Our target is a glutaredoxin domain-containing protein from Paenibacillaceae.

Here is its sequence: MSEINQKEPIQIYTIPTCSDCHFAKRYFNEQQIPFIEYNCEEDMKYAKEVLEMTGKQIVPTIVIQDKVFVGFAENLNEISKLLQ

And here is the minibinder we start from: SLSDKEAEEIYEEMKKFAEVLEEAIKEIPEDEKEKFEEFLDYLKDVLERFEGDLEGFKDFLENFREFFMGNKKLRKYLRELLIKNGLKKLLRYI

Every structure and every change in binding we discuss is a model's prediction, not a measurement.

Let's begin with the binder mutation F67T, which, from what the model says, likely diminishes binding. F67 sits in the binder's third helix, and its ring lies against the target's I15, C40, A47, Q57, I58 and V59. With threonine there, the model cannot place the binder reliably. A small, polar side chain is presumably a poor substitute on such a largely hydrophobic patch.

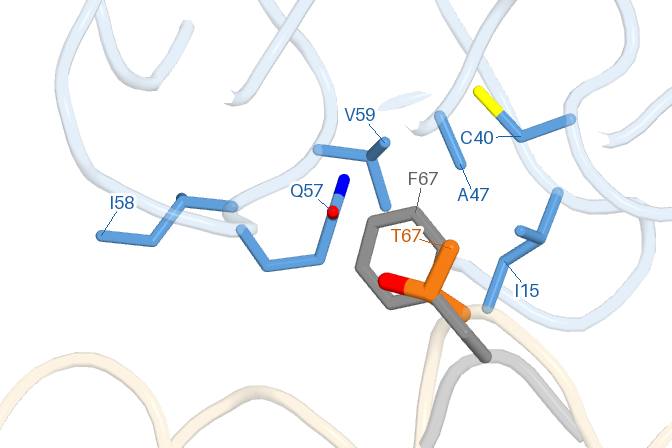
F67T, with the old side chain in gray, the new one in orange, and target residues I15, C40, A47, Q57, I58 and V59 in blue. Only one of the repeated predictions is pictured each time, with dashes for its possible hydrogen bonds; a bond that most other predictions lack is treated as absent in the text.

Next we take F50S and F60Y together. Relative to the best design so far, still our starting one, they make the predicted interaction weaker. The binder's F50, in helix 2, rests on target L51, and its F60, in helix 3, on target Q57. Both mutations add polarity, but the mutant has no dependable modelled arrangement, and we cannot divide the blame.

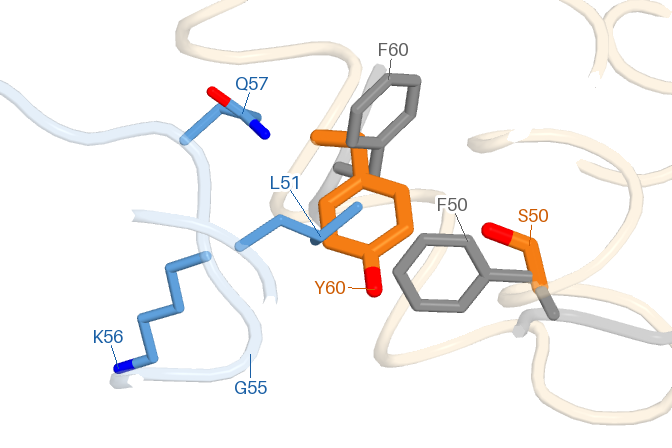
F50S and F60Y, beside target residues L51, G55, K56 and Q57.

If we test D45E, it should come out level with the best design so far. The aspartate, in binder helix 2, touches target K48 but also lies near the negative charge of target E52. Glutamate reaches target L51 instead, yet remains close to E52, so any repulsion probably persists.

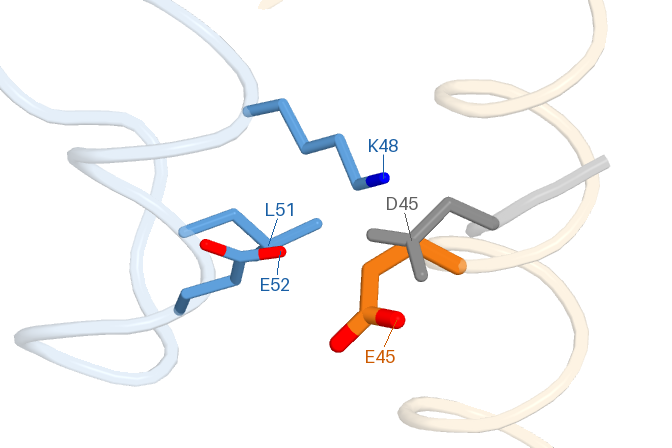
D45E, with target residues K48, L51 and E52.

What about F60W? According to the model, it likely has no real effect on binding. Tryptophan leans on target Q57 just as phenylalanine does, and the larger ring finds no new partner. We keep the phenylalanine.

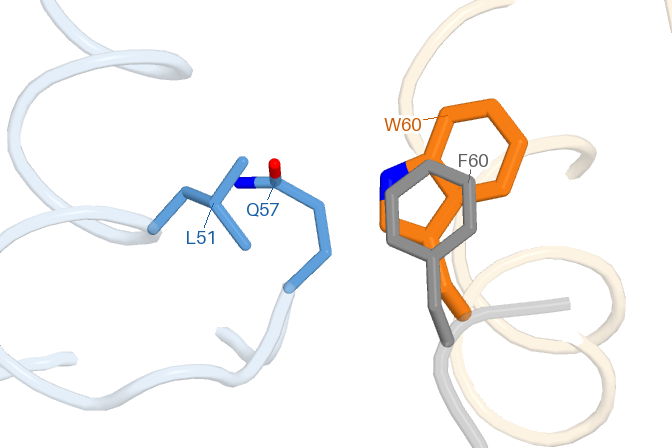
F60W, near target residues L51 and Q57.

Now F67Q, which weakens the computed interaction compared with the best design so far. Glutamine has more reach than threonine, but again no trustworthy complex emerges. Its flexible chain and polar tip seem unable to stand in for a flat, oily ring against the target's I15, I58 and V59.

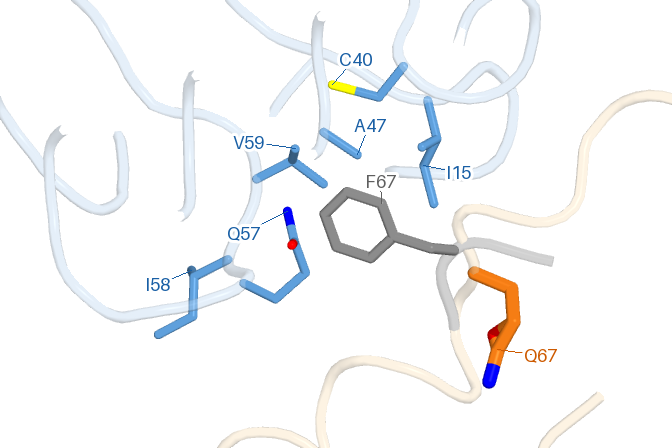
F67Q, among target residues I15, C40, A47, Q57, I58 and V59.

The mutant R49K is expected to finish even with the best design so far. The arginine, in binder helix 2, lies along target L51. Lysine keeps that contact and also touches target G55. One long, positive side chain apparently serves about as well as the other here, and the arginine stays.

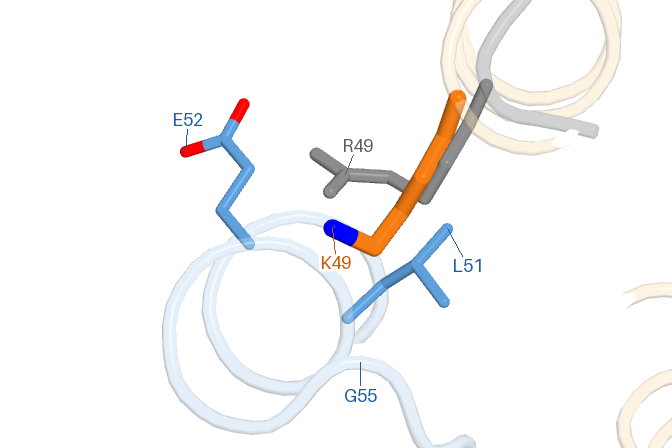
R49K, alongside target residues L51, E52 and G55.

Then comes F67V, and the model suggests that it reduces binding. Where phenylalanine spans the patch from target I15 to V59, valine leaves the binder without a convincing placement. Since valine is hydrophobic too, we can infer that this position also needs size, or the shape of a ring.

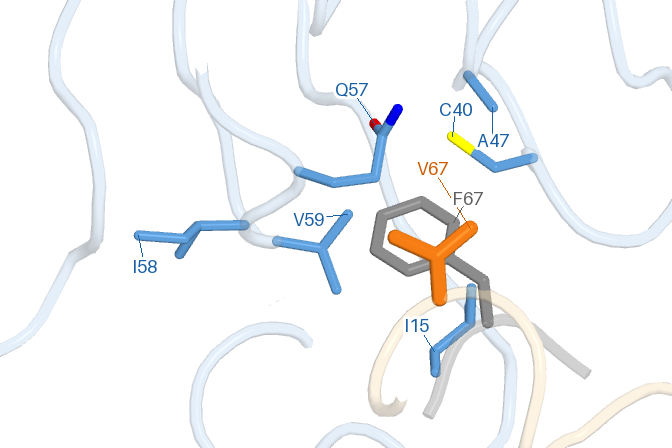
F67V, facing target residues I15, C40, A47, Q57, I58 and V59.

Let's turn to D45V. Against the best design so far, it makes the predicted interaction far stronger. Valine keeps the contact with target K48, adds target L51, and removes the negative charge beside target E52. Its neighbors join in: binder V46 now meets L51, and binder R49 settles against target G55 and hydrogen bonds to its backbone. Remember that glutamate, which keeps the charge, makes no difference. So the gain plausibly comes from trading a repelled acid for a nonpolar group that suits the leucine. We carry D45V forward.

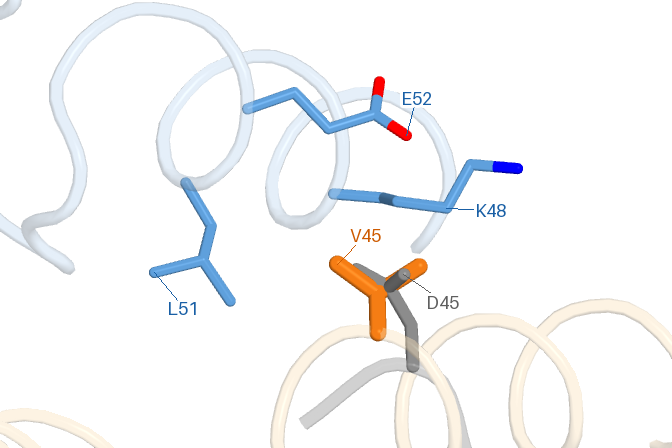
D45V, with target residues K48, L51 and E52.

If we now add F50Y, it should fall behind the best design so far. Both rings touch target L51, so the contacts don't explain the loss. The added hydroxyl may be awkward to accommodate, but that is a guess.

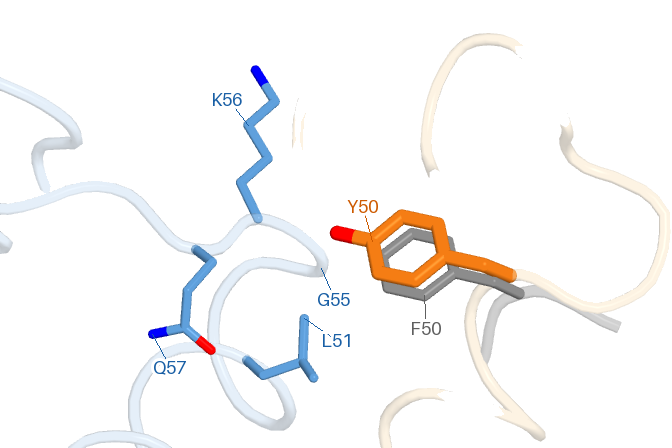
F50Y, next to target residues L51, G55, K56 and Q57.

Our next mutant combines E66F and F67T, and by the model's account it likely binds less well. The binder's E66, in helix 3, only grazes target I15, T17 and E41, and phenylalanine there finds no lasting partner. Threonine reduces the broad packing of F67 to a brush with target I15 and E41. New contacts appear, including a salt bridge from binder D59 to target K56, but binder V46 and R49 lose their holds on target L51 and G55. F67T is the natural suspect, since it also hurts alone, though E66F may contribute.

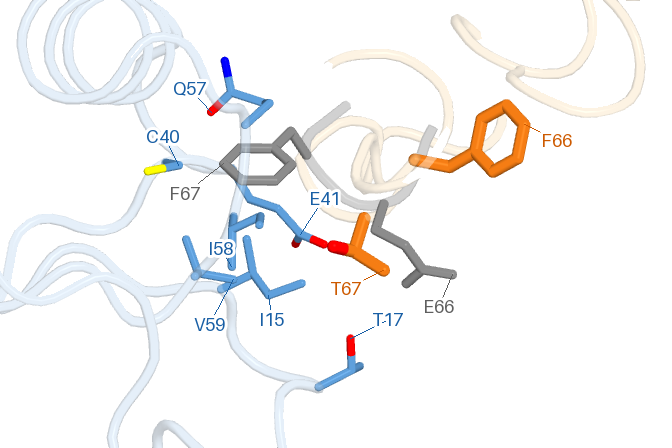
E66F and F67T, with target residues including I15, T17, E41 and Q57.

Now pair Y42N with E66F. The modelled interaction becomes far weaker than in the best design so far. Y42, in binder helix 2, lies against the target's M44, A47, K48 and Q57, and hydrogen bonds to that glutamine. Asparagine is probably too short to do both jobs, and the model no longer settles on a bound position. That points to the tyrosine, although we never see Y42N alone.

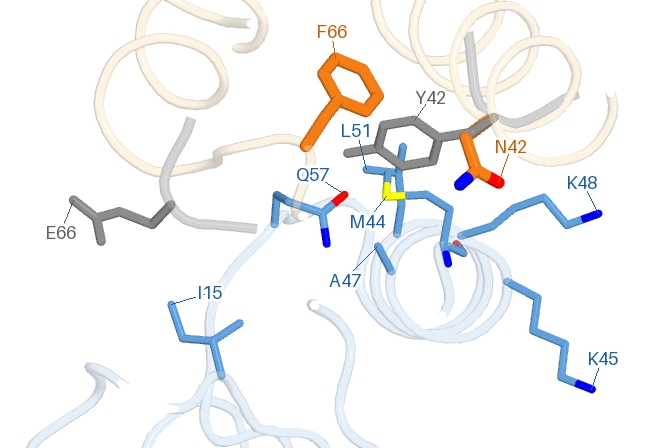
Y42N and E66F, laid onto the earlier design's pose, with target residues including I15, M44, A47, K48 and Q57.

Put E37K to the test, and it should tie with the best design so far. This reverses a charge in binder helix 2, but neither side chain makes sustained contact with the target, which is probably why it matters so little. We leave it behind.

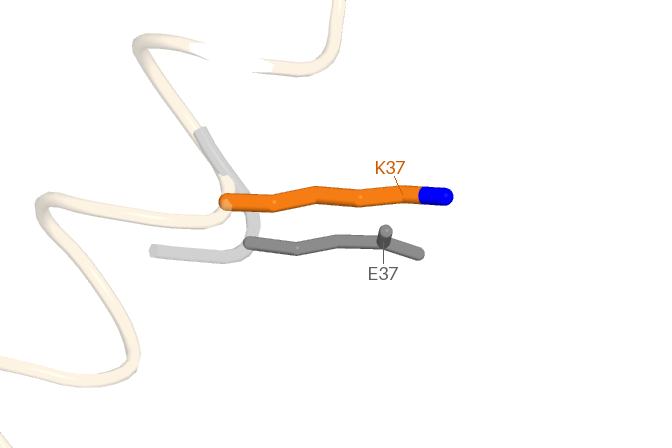
E37K, with no target residue close enough to be drawn.

Next are E66R and I94V, which together, the model tells us, likely enhance binding. Where the glutamate only skims the surface, arginine rests on target I15, perhaps using the nonpolar stretch of its long side chain. Position 94, at the binder's very end, has no stable contact before or after. It is tempting to credit the arginine, but this mutant cannot separate the two. Both mutations go forward.

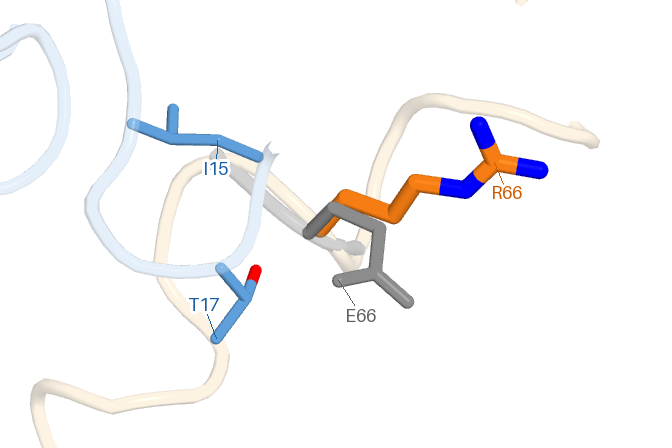
E66R, beside target residues I15 and T17.

Relative to that design, E32I makes the predicted interaction weaker. This binder loop position doesn't engage the target with either side chain, yet elsewhere binder F39 loses contact with target M44. A hydrophobic residue in the loop might shift the following helix, but there is no direct contact to explain the result.

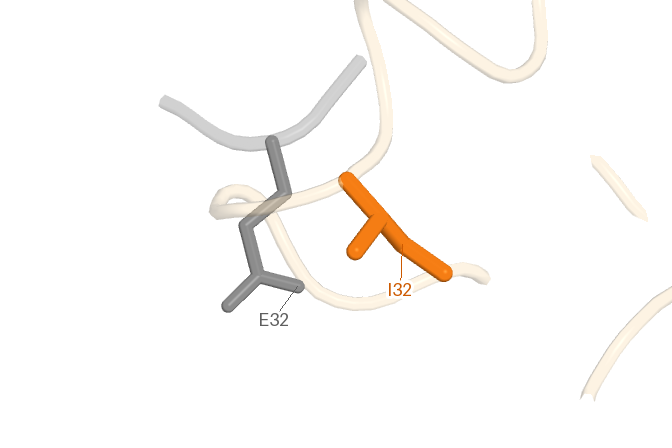
E32I, with no target residue near enough to appear.

If we try F60I with F67L, the mutant should land far behind the best design so far. Isoleucine still touches target Q57. Leucine keeps target A47 and Q57 and picks up M44, but lets go of I15, C40 and V59. Despite new hydrogen bonds to the target's backbone elsewhere, binder V45 and V46 come off target L51, and binder R49 loses its bond to target G55. This fits a need for the ring at 67, though F60I may share responsibility.

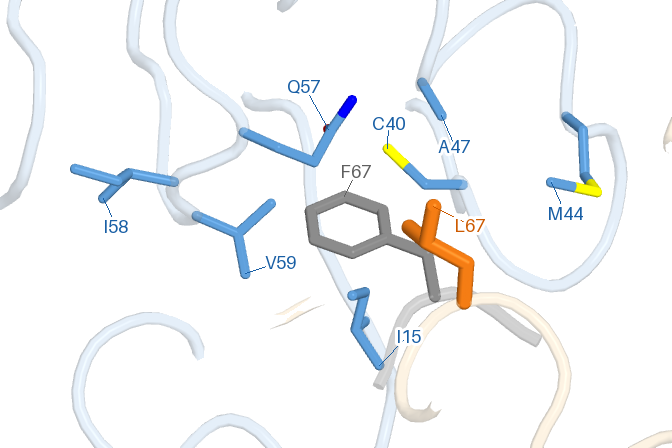
F67L, among target residues I15, C40, M44, A47, Q57, I58 and V59.

Now consider E38N. Going by the model, it likely improves binding a great deal. The glutamate, in binder helix 2, sits close to another acid, target D43. Neutral asparagine hydrogen bonds to D43 and nestles against both it and target K45. Farther along, binder F67 adds target M44 and I58, and binder N71 bonds to the backbone of target E41. The likely lesson is that we have turned a repulsion into an attraction. We keep E38N.

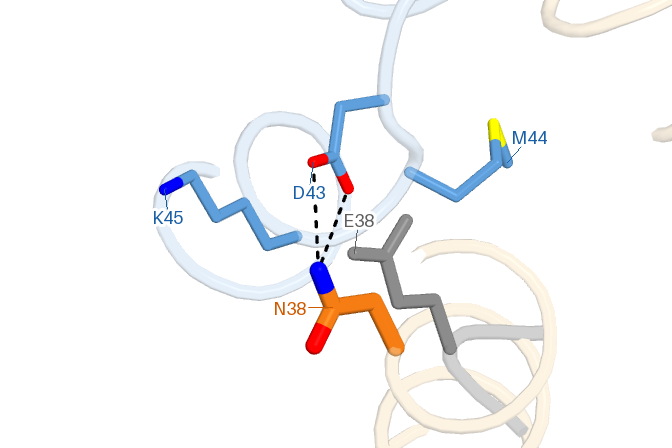
E38N, with target residues D43, M44 and K45.

With G70N, the computed interaction is neither stronger nor weaker than in the best design so far. This binder loop residue hydrogen bonds to target E41 through its own backbone, which asparagine also does. The side chain seems to add nothing, so glycine remains.

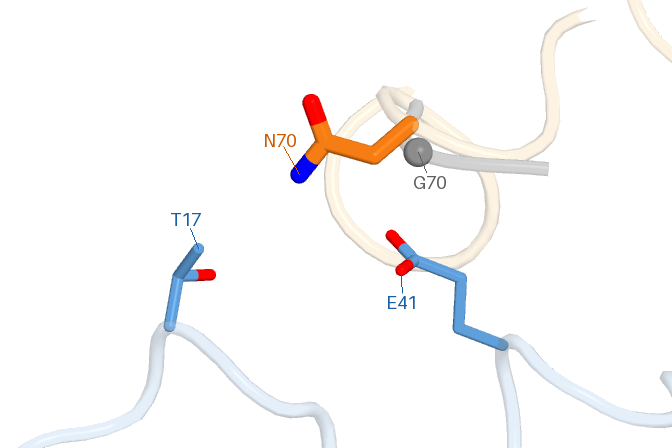
G70N, near target residues T17 and E41.

What if we reverse an earlier mutation with R66E? It should come out about equal to the best design so far. In this setting glutamate rests on target I15 just as arginine does, so the sign of the charge appears unimportant. That is more reason for caution about crediting arginine with the earlier gain. With no advantage in switching, R66 stays.

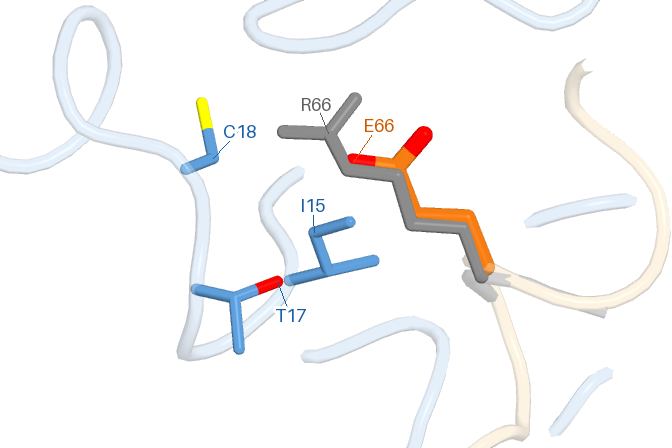
R66E, alongside target residues I15, T17 and C18.

Now take F67V with G70F, a pair that the model expects to diminish binding sharply. Valine only brushes target I15 and Q57, and phenylalanine at 70 hardly reaches target E41, with the backbone hydrogen bond gone. Binder R49 also loses its bond to target G55, and binder R66 leaves target I15. Valine is already unfavorable alone, so we cannot tell how much harm G70F adds.

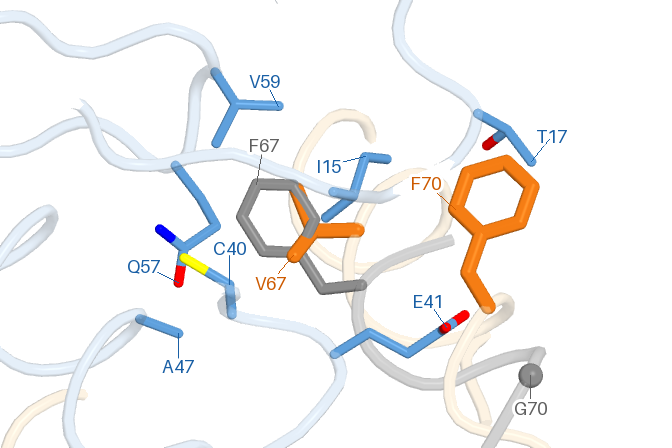
F67V and G70F, with target residues including I15, C40, E41, Q57 and V59.

So our best design overall carries E38N, D45V, E66R and I94V. It is predicted to bind far better than the starting design, and the model is confident about its interface.

Here is its sequence: SLSDKEAEEIYEEMKKFAEVLEEAIKEIPEDEKEKFENFLDYLKVVLERFEGDLEGFKDFLENFRRFFMGNKKLRKYLRELLIKNGLKKLLRYV

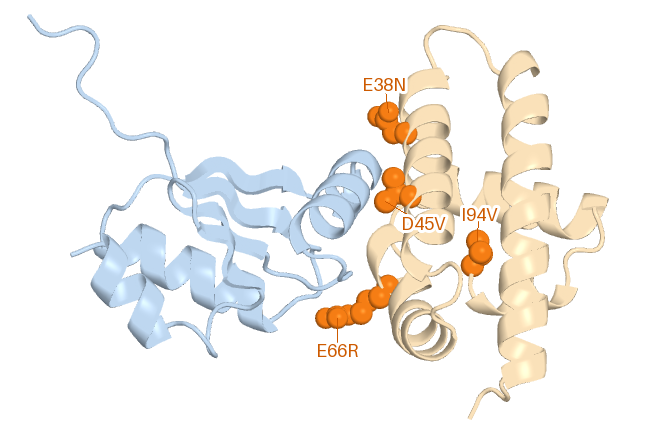
The whole final complex, with the target in pale blue, the binder in pale orange, and side chains that differ from the start as orange spheres.

What, then, does this target want? The predictions favor phenylalanine at binder position 67, covering the patch around target I15, C40, A47 and V59. Every mutant with something smaller there falls behind. They also appear to favor tyrosine at binder position 42, for packing and a hydrogen bond to target Q57, though that evidence comes from a double mutant.

Around target L51, the preference is for nonpolar company: valine at binder position 45, supported by V46, and phenylalanine over tyrosine at 50. Beside target D43, it is for a neutral hydrogen bonding partner, asparagine at binder position 38. There is more freedom elsewhere on the binder, where 49 accepts lysine, 60 tryptophan, 66 either charge, and 70 asparagine, at least in the designs where we try them.

Above all, the predictions advise against shrinking the central aromatic rings or placing acids opposite the target's D43 and E52. Both of the large predicted gains come from replacing such an acid with a neutral side chain suited to its neighbors.